Side-chain swaps in a minibinder against the reductase component of p-hydroxyphenylacetate 3-hydroxylase

A binder for this site had to cover a broad spread of aromatic and aliphatic side chains while accommodating the charges and exposed backbone groups among them. The target was the reductase component of p-hydroxyphenylacetate 3-hydroxylase from Pseudomonadota, and the binder was a 75-residue chain with two helices joined by a loop. Every structure and effect described here was predicted by computation, not measured.

Target sequence: MGPELKTAFDQQAFRQALGQFPTGVCVVTCTAEFERLGMTMSSFNCLSLDPPLILFSIDRKAASLSLWEKAEGYAVNVLAENQKEISNRFAKSLSNKWEGTRFAHGQFGAPLLPGVAAVFECIPWAKYDGGDHTLFIAEVKSFSSSVDRMPLVFSKGRYAALQSTEFVAPLWPLDIHY

Starting binder: SDEDEEFIEAFAEARLNFMETHQRLQAEADEANGGGPFRFAPDDPITKAFIAELAAAYTVFNSLFQERNRELREQ

Predicted starting complex, target first:
Amino acid sequence: MGPELKTAFDQQAFRQALGQFPTGVCVVTCTAEFERLGMTMSSFNCLSLDPPLILFSIDRKAASLSLWEKAEGYAVNVLAENQKEISNRFAKSLSNKWEGTRFAHGQFGAPLLPGVAAVFECIPWAKYDGGDHTLFIAEVKSFSSSVDRMPLVFSKGRYAALQSTEFVAPLWPLDIHY
Amino acid sequence: SDEDEEFIEAFAEARLNFMETHQRLQAEADEANGGGPFRFAPDDPITKAFIAELAAAYTVFNSLFQERNRELREQ
Repeated sequence: MGPELKTAFDQQAFRQALGQFPTGVCVVTCTAEFERLGMTMSSFNCLSLDPPLILFSIDRKAASLSLWEKAEGYAVNVLAENQKEISNRFAKSLSNKWEGTRFAHGQFGAPLLPGVAAVFECIPWAKYDGGDHTLFIAEVKSFSSSVDRMPLVFSKGRYAALQSTEFVAPLWPLDIHY
Repeated sequence: SDEDEEFIEAFAEARLNFMETHQRLQAEADEANGGGPFRFAPDDPITKAFIAELAAAYTVFNSLFQERNRELREQ
């Protein structure tokens, strides 16, 4: 009898199957010292439901890190499927991300992006030294979501939009309307 | 492409590792709490250790997303 051989379950194939599961895209926003900040992330990561906590990180080399550390509120803006351009804008290291960007003022001082699929408004809970990143843990104080807006997704290494699995071919003249 | 397939595999692996790490850490914290759901508190040593380890896994996952996003913008 061979010791400890694992049989039958293909871990590589299982990982590939899990990779079919899409992720959302969000922009985390804040205001500090009269500066508006925003950074694109793959998804917000729920650390805990009670207390309701999320986690994000900022590279220690980011020019904006010291402002992020001073923020008294954050918003997690879950992007909608038509907001790929917003995602691209806030993924860049440019100082003019907010020029021409519409926003509202959140309850806790963070800018809120319009047209999003969901928003979570948060306050600081804790910060930790992660070596080459500073780790931010935020407590969710309020949230809202759209019933009508589909999220922007990231799947198979690319941005994507959800598509109906039902295809209905164009029907006869009824669709043309007289 | 070979590069797309390499990214897809690396990202899936990093995501799975993050999920598995979170699940393991949650189970350990719950066990330390007498089997009931562990409640996070900022000054608690278990909370600090939990977050430190989970954050390392998260950083790998998020860094892969950030790098891929940059590459797609340049196309």

Each candidate was made from the parent, meaning the best design up to that point, and compared with it. All swaps were in the binder.

E9->L + Q66->V left the prediction essentially unchanged. In the first helix, E9 had hydrogen-bonded to target Q12, and in the second, Q66 had bonded to the backbone of target T40. The nonpolar replacements only grazed those residues. A new hydrogen bond from binder N62 to the backbone of target S42 may have compensated. The starting design remained the parent.

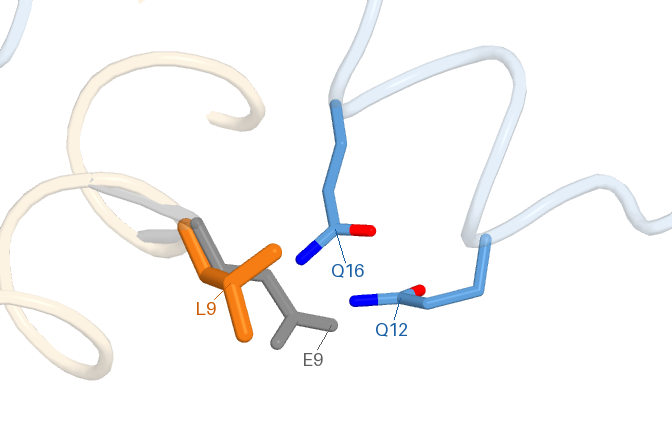
E9->L beside target Q12 and Q16, with the old side chain gray, the new one orange and target residues blue. The close-ups each come from a single predicted structure, whose polar contacts are dashed; a bond that most other predictions lack is treated as absent in the text.

F7->Y + F18->P brought a large predicted loss. Both phenylalanines lay in the first helix, F7 against target F154 and G157 and F18 against target N45. The candidate could not be placed reliably on the target, so its contacts were unknown. Proline lacks the backbone NH that a helix relies on and plausibly disrupted this one, but neither swap was tested alone.

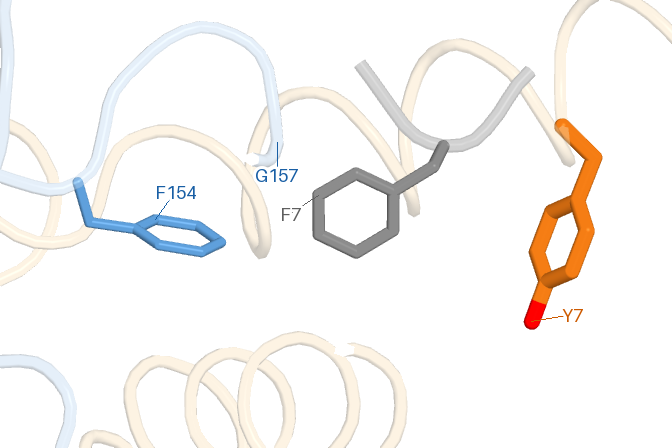
F7->Y near target F154 and G157, with the candidate overlaid on the parent's pose.

Q75->K made no appreciable difference to the prediction. Neither glutamine nor lysine held a lasting contact with the target from the binder's C-terminal tip, and the swap was not kept.

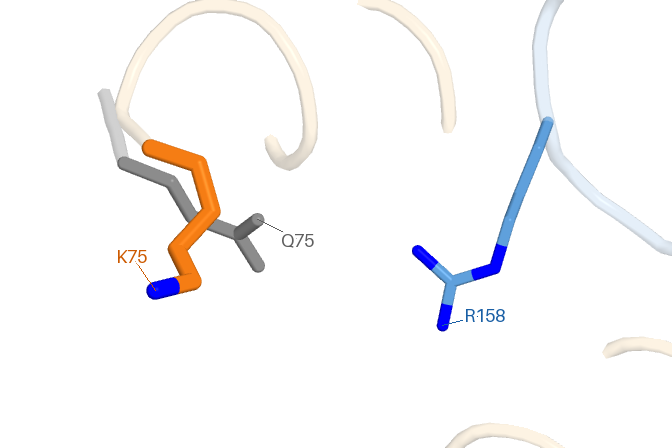
Q75->K shown with target R158.

A predicted loss followed R15->T + Y58->D. Binder R15, in the first helix, had hydrogen-bonded to the backbone of target F21 and rested on F21 and T23. Binder Y58, in the second, had covered target N45, L55, F56 and S57. No dependable arrangement emerged for the candidate. Threonine may have been too short, or aspartate too costly to bury, but their effects could not be separated.

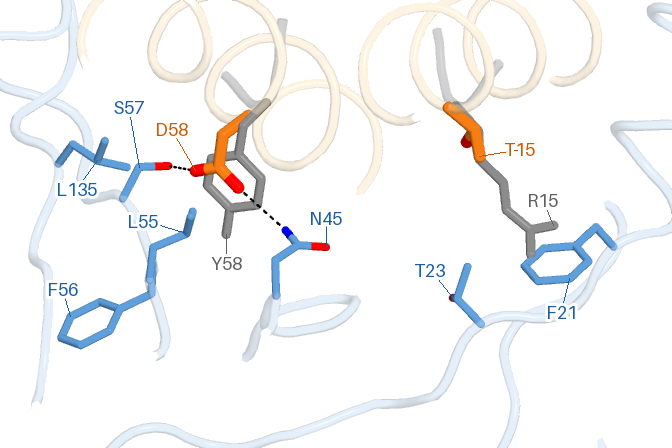
R15->T + Y58->D among target F21, T23, N45, L55, F56 and S57.

F7->D + F40->W produced a large predicted loss. From the connecting loop, F40 had nestled among target L47, S48, P51, L53 and W125. Tryptophan might have crowded that patch, while aspartate replaced the ring that had met target F154 with a charge. Both explanations remained conjecture, since the swaps came together and the candidate's placement was uncertain.

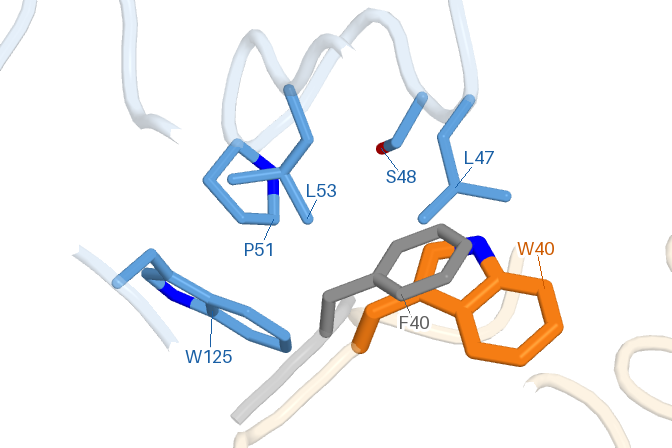
F40->W with target L47, S48, P51, L53 and W125.

Y58->F was predicted to be neutral. Phenylalanine covered target N45, L55, F56 and S57 as tyrosine had, suggesting that the hydroxyl was dispensable. Binder R15, M19 and F61 picked up contacts with target F44, and binder F18 left target N45, without net benefit. Tyrosine was retained.

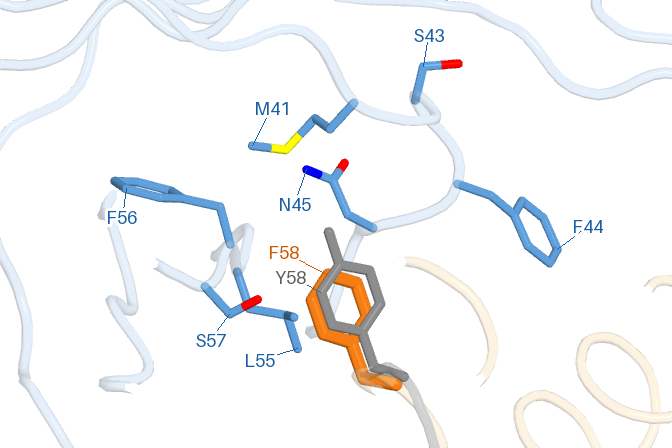
Y58->F against target residues including N45, L55, F56 and S57.

With Q75->R, the prediction held level. The terminal arginine came near the like charge of target R158, whereas glutamine had no steady partner. A mobile chain end could presumably tolerate that approach.

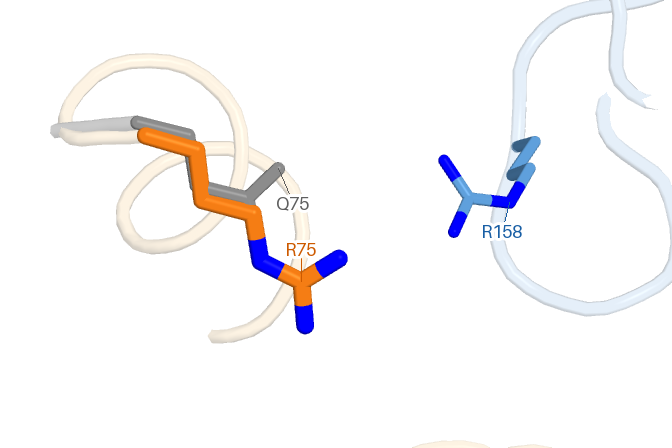
Q75->R near target R158, with the parent overlaid on the candidate's pose.

R73->A gave a large predicted gain, and the candidate became the parent. Near the end of the second helix, arginine had lain against target N88, A91 and K92, and alanine still reached N88 and K92. Removing a long cationic side chain beside a lysine probably eased crowding, repulsion or both. Distant contacts shifted too: binder R15, F18 and M19 settled onto target F44, while packing against target T23, N45 and L135 was shed. Similar F44 contacts had accompanied the neutral Y58->F, so they seemed insufficient to explain the gain.

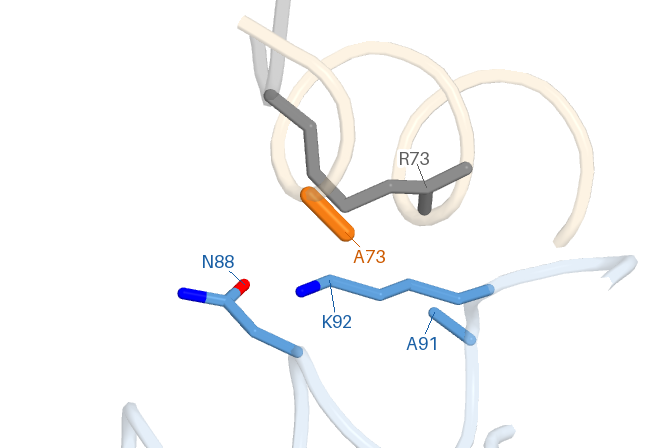
R73->A beside target N88, A91 and K92.

F38->D caused a large predicted loss. Neither residue at this loop position touched the target consistently, but its neighbors suffered. Binder R39 lost its salt bridge to target D50, and binder F40 came away from target L47 and L53. F38 therefore seemed to support the loop shape that presented those side chains.

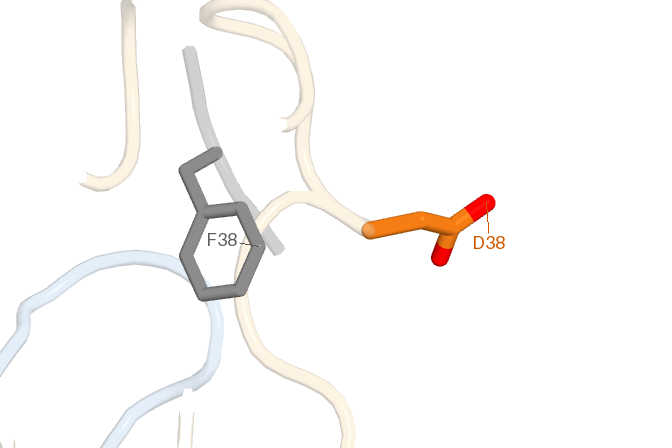
F38->D with the parent overlaid on the candidate's pose and no target residue near enough to draw.

L16->Q yielded neither a predicted gain nor a loss. Leucine in the first helix had leaned on target R15 and L18, whereas glutamine only brushed target R15. That packing apparently contributed little, unless a new contact between binder N69 and target Y159 offset it. The parent kept leucine.

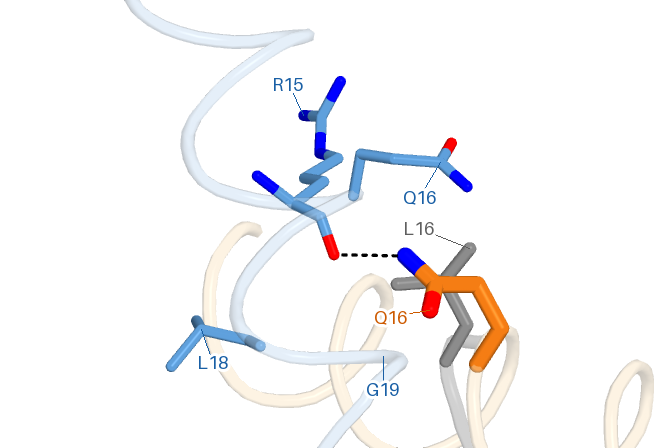
L16->Q facing target R15, Q16, L18 and G19.

The prediction for F7->W matched that for the parent. Tryptophan preserved the contacts with target F154 and G157, while binder L72 took over from binder F11 in touching F154. The position appeared to accept a larger ring without profiting from it.

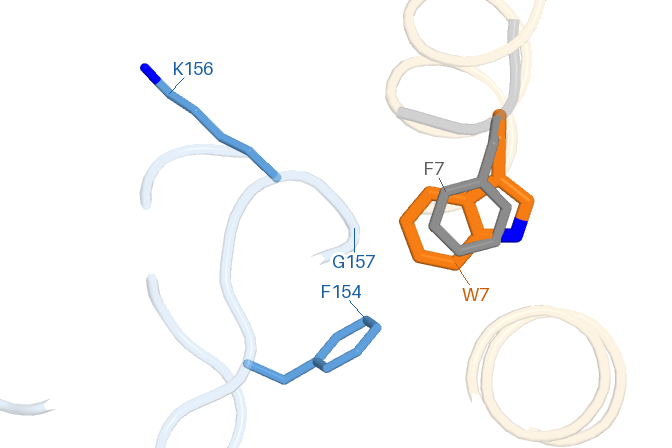
F7->W alongside target F154, K156 and G157.

N69->V delivered a predicted gain and was carried forward. In the parent, this second-helix asparagine had rested against target T40. Valine instead engaged target A91, F154 and Y159. A compact hydrophobic side chain probably suited that methyl group and those rings better than a polar amide, even though binder F65 lost touch with target T23.

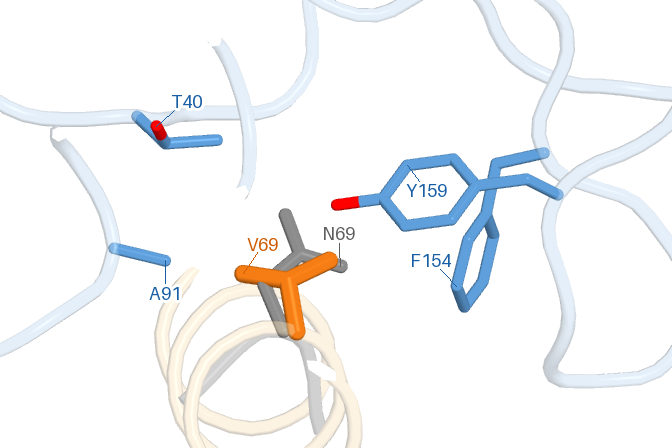
N69->V among target T40, A91, F154 and Y159.

R68->W + A73->Y resulted in a large predicted loss. Tryptophan, late in the second helix, retained the arginine's packing against target F154 and G157 and its hydrogen bond to the G157 backbone, while removing a like charge near target R158. Tyrosine touched target N88 but no longer K92. Binder V69 separated from target A91 and Y159, and binder L72 also left Y159. Added bulk may have displaced this end of the helix, though neither swap could be blamed individually.

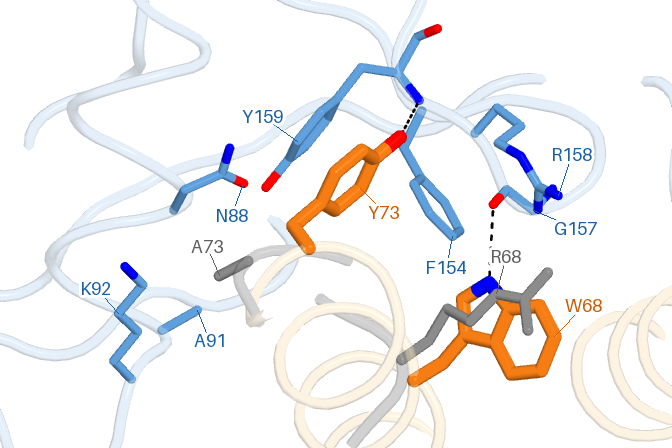
R68->W + A73->Y with target N88, A91, K92, F154, G157, R158 and Y159.

P42->R had little predicted effect. The loop proline had sat on target W125 and made a backbone hydrogen bond to target Y128. Arginine still touched W125 and bonded to its backbone instead, seemingly an even trade, so proline stayed.

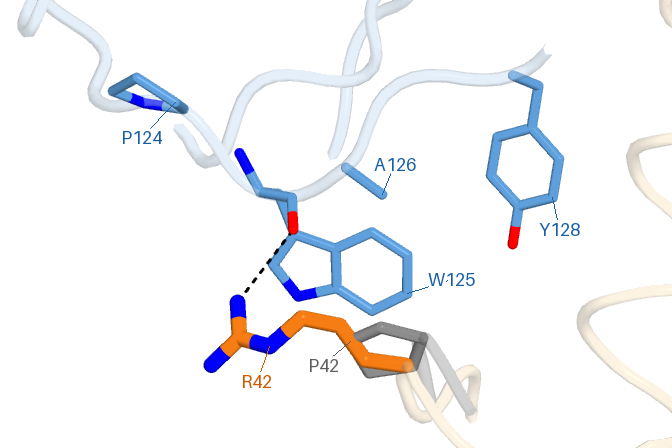
P42->R near target P124, W125, A126 and Y128.

No clear predicted change came from R70->Q. Arginine in the second helix had only skimmed target A91 and S93, and glutamine formed a hydrogen bond to S93. Such a bond may add little when it merely replaces bonds to water, and the swap was not adopted.

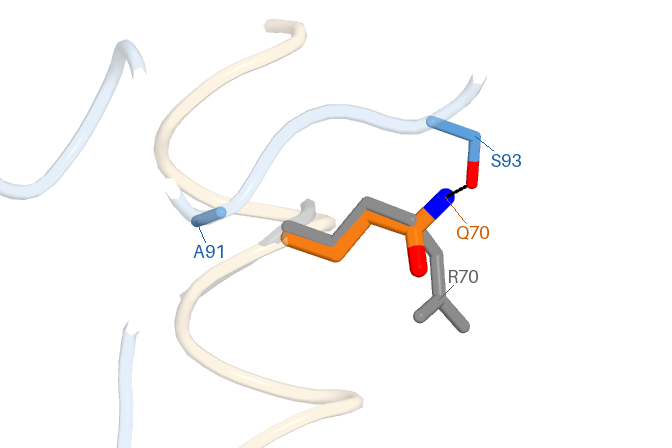
R70->Q beside target A91 and S93.

A55->G + T59->I led to a predicted gain, and both second-helix swaps entered the parent. Position 55 made only marginal contact with target L135 before and after. Threonine 59 had met target H133, whereas isoleucine spanned target G130, H133 and L135. The broader nonpolar contact offered a plausible explanation, but the glycine's share was not isolated. The gain came despite losing a salt bridge from binder E20 to target R15 and a contact from binder Y58 to target L135.

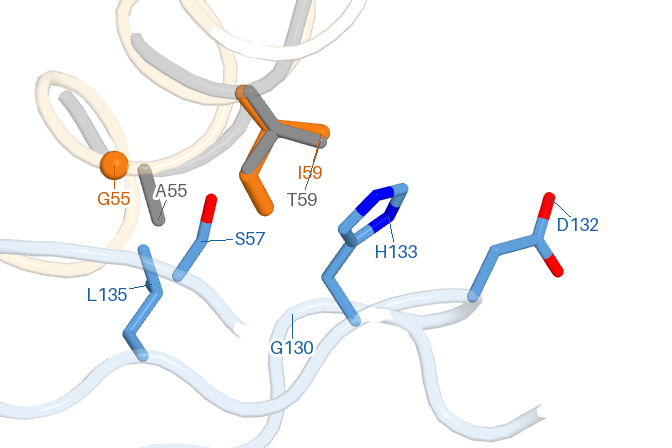
A55->G + T59->I opposite target S57, G130, D132, H133 and L135.

F61->L was on a par with the parent in the prediction. The second-helix phenylalanine had touched target S42 and F44, and leucine reached only F44. Binder M19, N62 and Q66 also lost their respective contacts with target F44, S57 and M41. The contacts did not explain why this cost so little, and phenylalanine was retained.

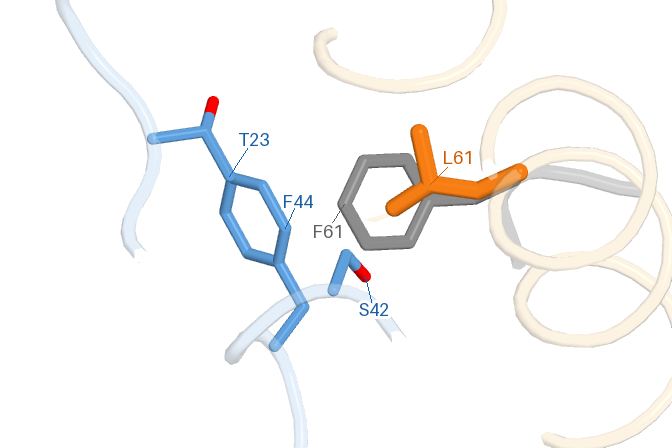
F61->L with target T23, S42 and F44.

The best design overall carried A55->G + T59->I + N69->V + R73->A. It showed a large predicted gain over the start, and its interface was modelled with confidence.

Final binder: SDEDEEFIEAFAEARLNFMETHQRLQAEADEANGGGPFRFAPDDPITKAFIAELGAAYIVFNSLFQERVRELAEQ

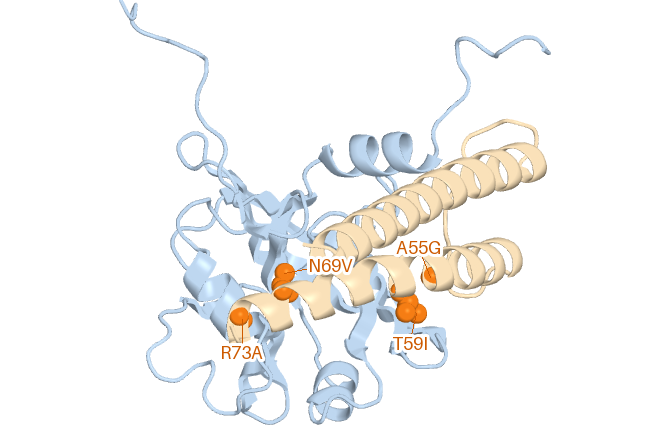
The whole final complex, with the target pale blue, the binder pale orange and side chains that differ from the start as orange spheres.

Taken together, the predictions favored a mainly hydrophobic interface built from both helices and the loop. Binder F7, F11 and F65 gathered around target F154, and binder F18, M19 and F61 around target F44. Binder Y58 covered target L55 to S57, while binder F40 and I51 met target L47. Polar support included hydrogen bonds from binder R15, H22 and N62 to the target backbone and a salt bridge from binder R39 to target D50. Many of these roles rested on modelled contacts alone.

The clearest preferences were for a small, uncharged residue at binder position 73, beside target K92, and a compact hydrophobic one at 69, against target F154 and Y159. Isoleucine at 59 was favored in combination with glycine at 55. Positions 7 and 58 accepted another aromatic ring, and the swaps tried at 16, 42, 61, 70 and 75 mattered little. The predictions argued against aspartate in place of F38, although it lay outside the contact surface. On the weaker evidence of paired swaps, they also disfavored proline within the first helix, aspartate at 7 or 58, a shortened side chain at 15, and bulky rings introduced at 40, 68 or 73.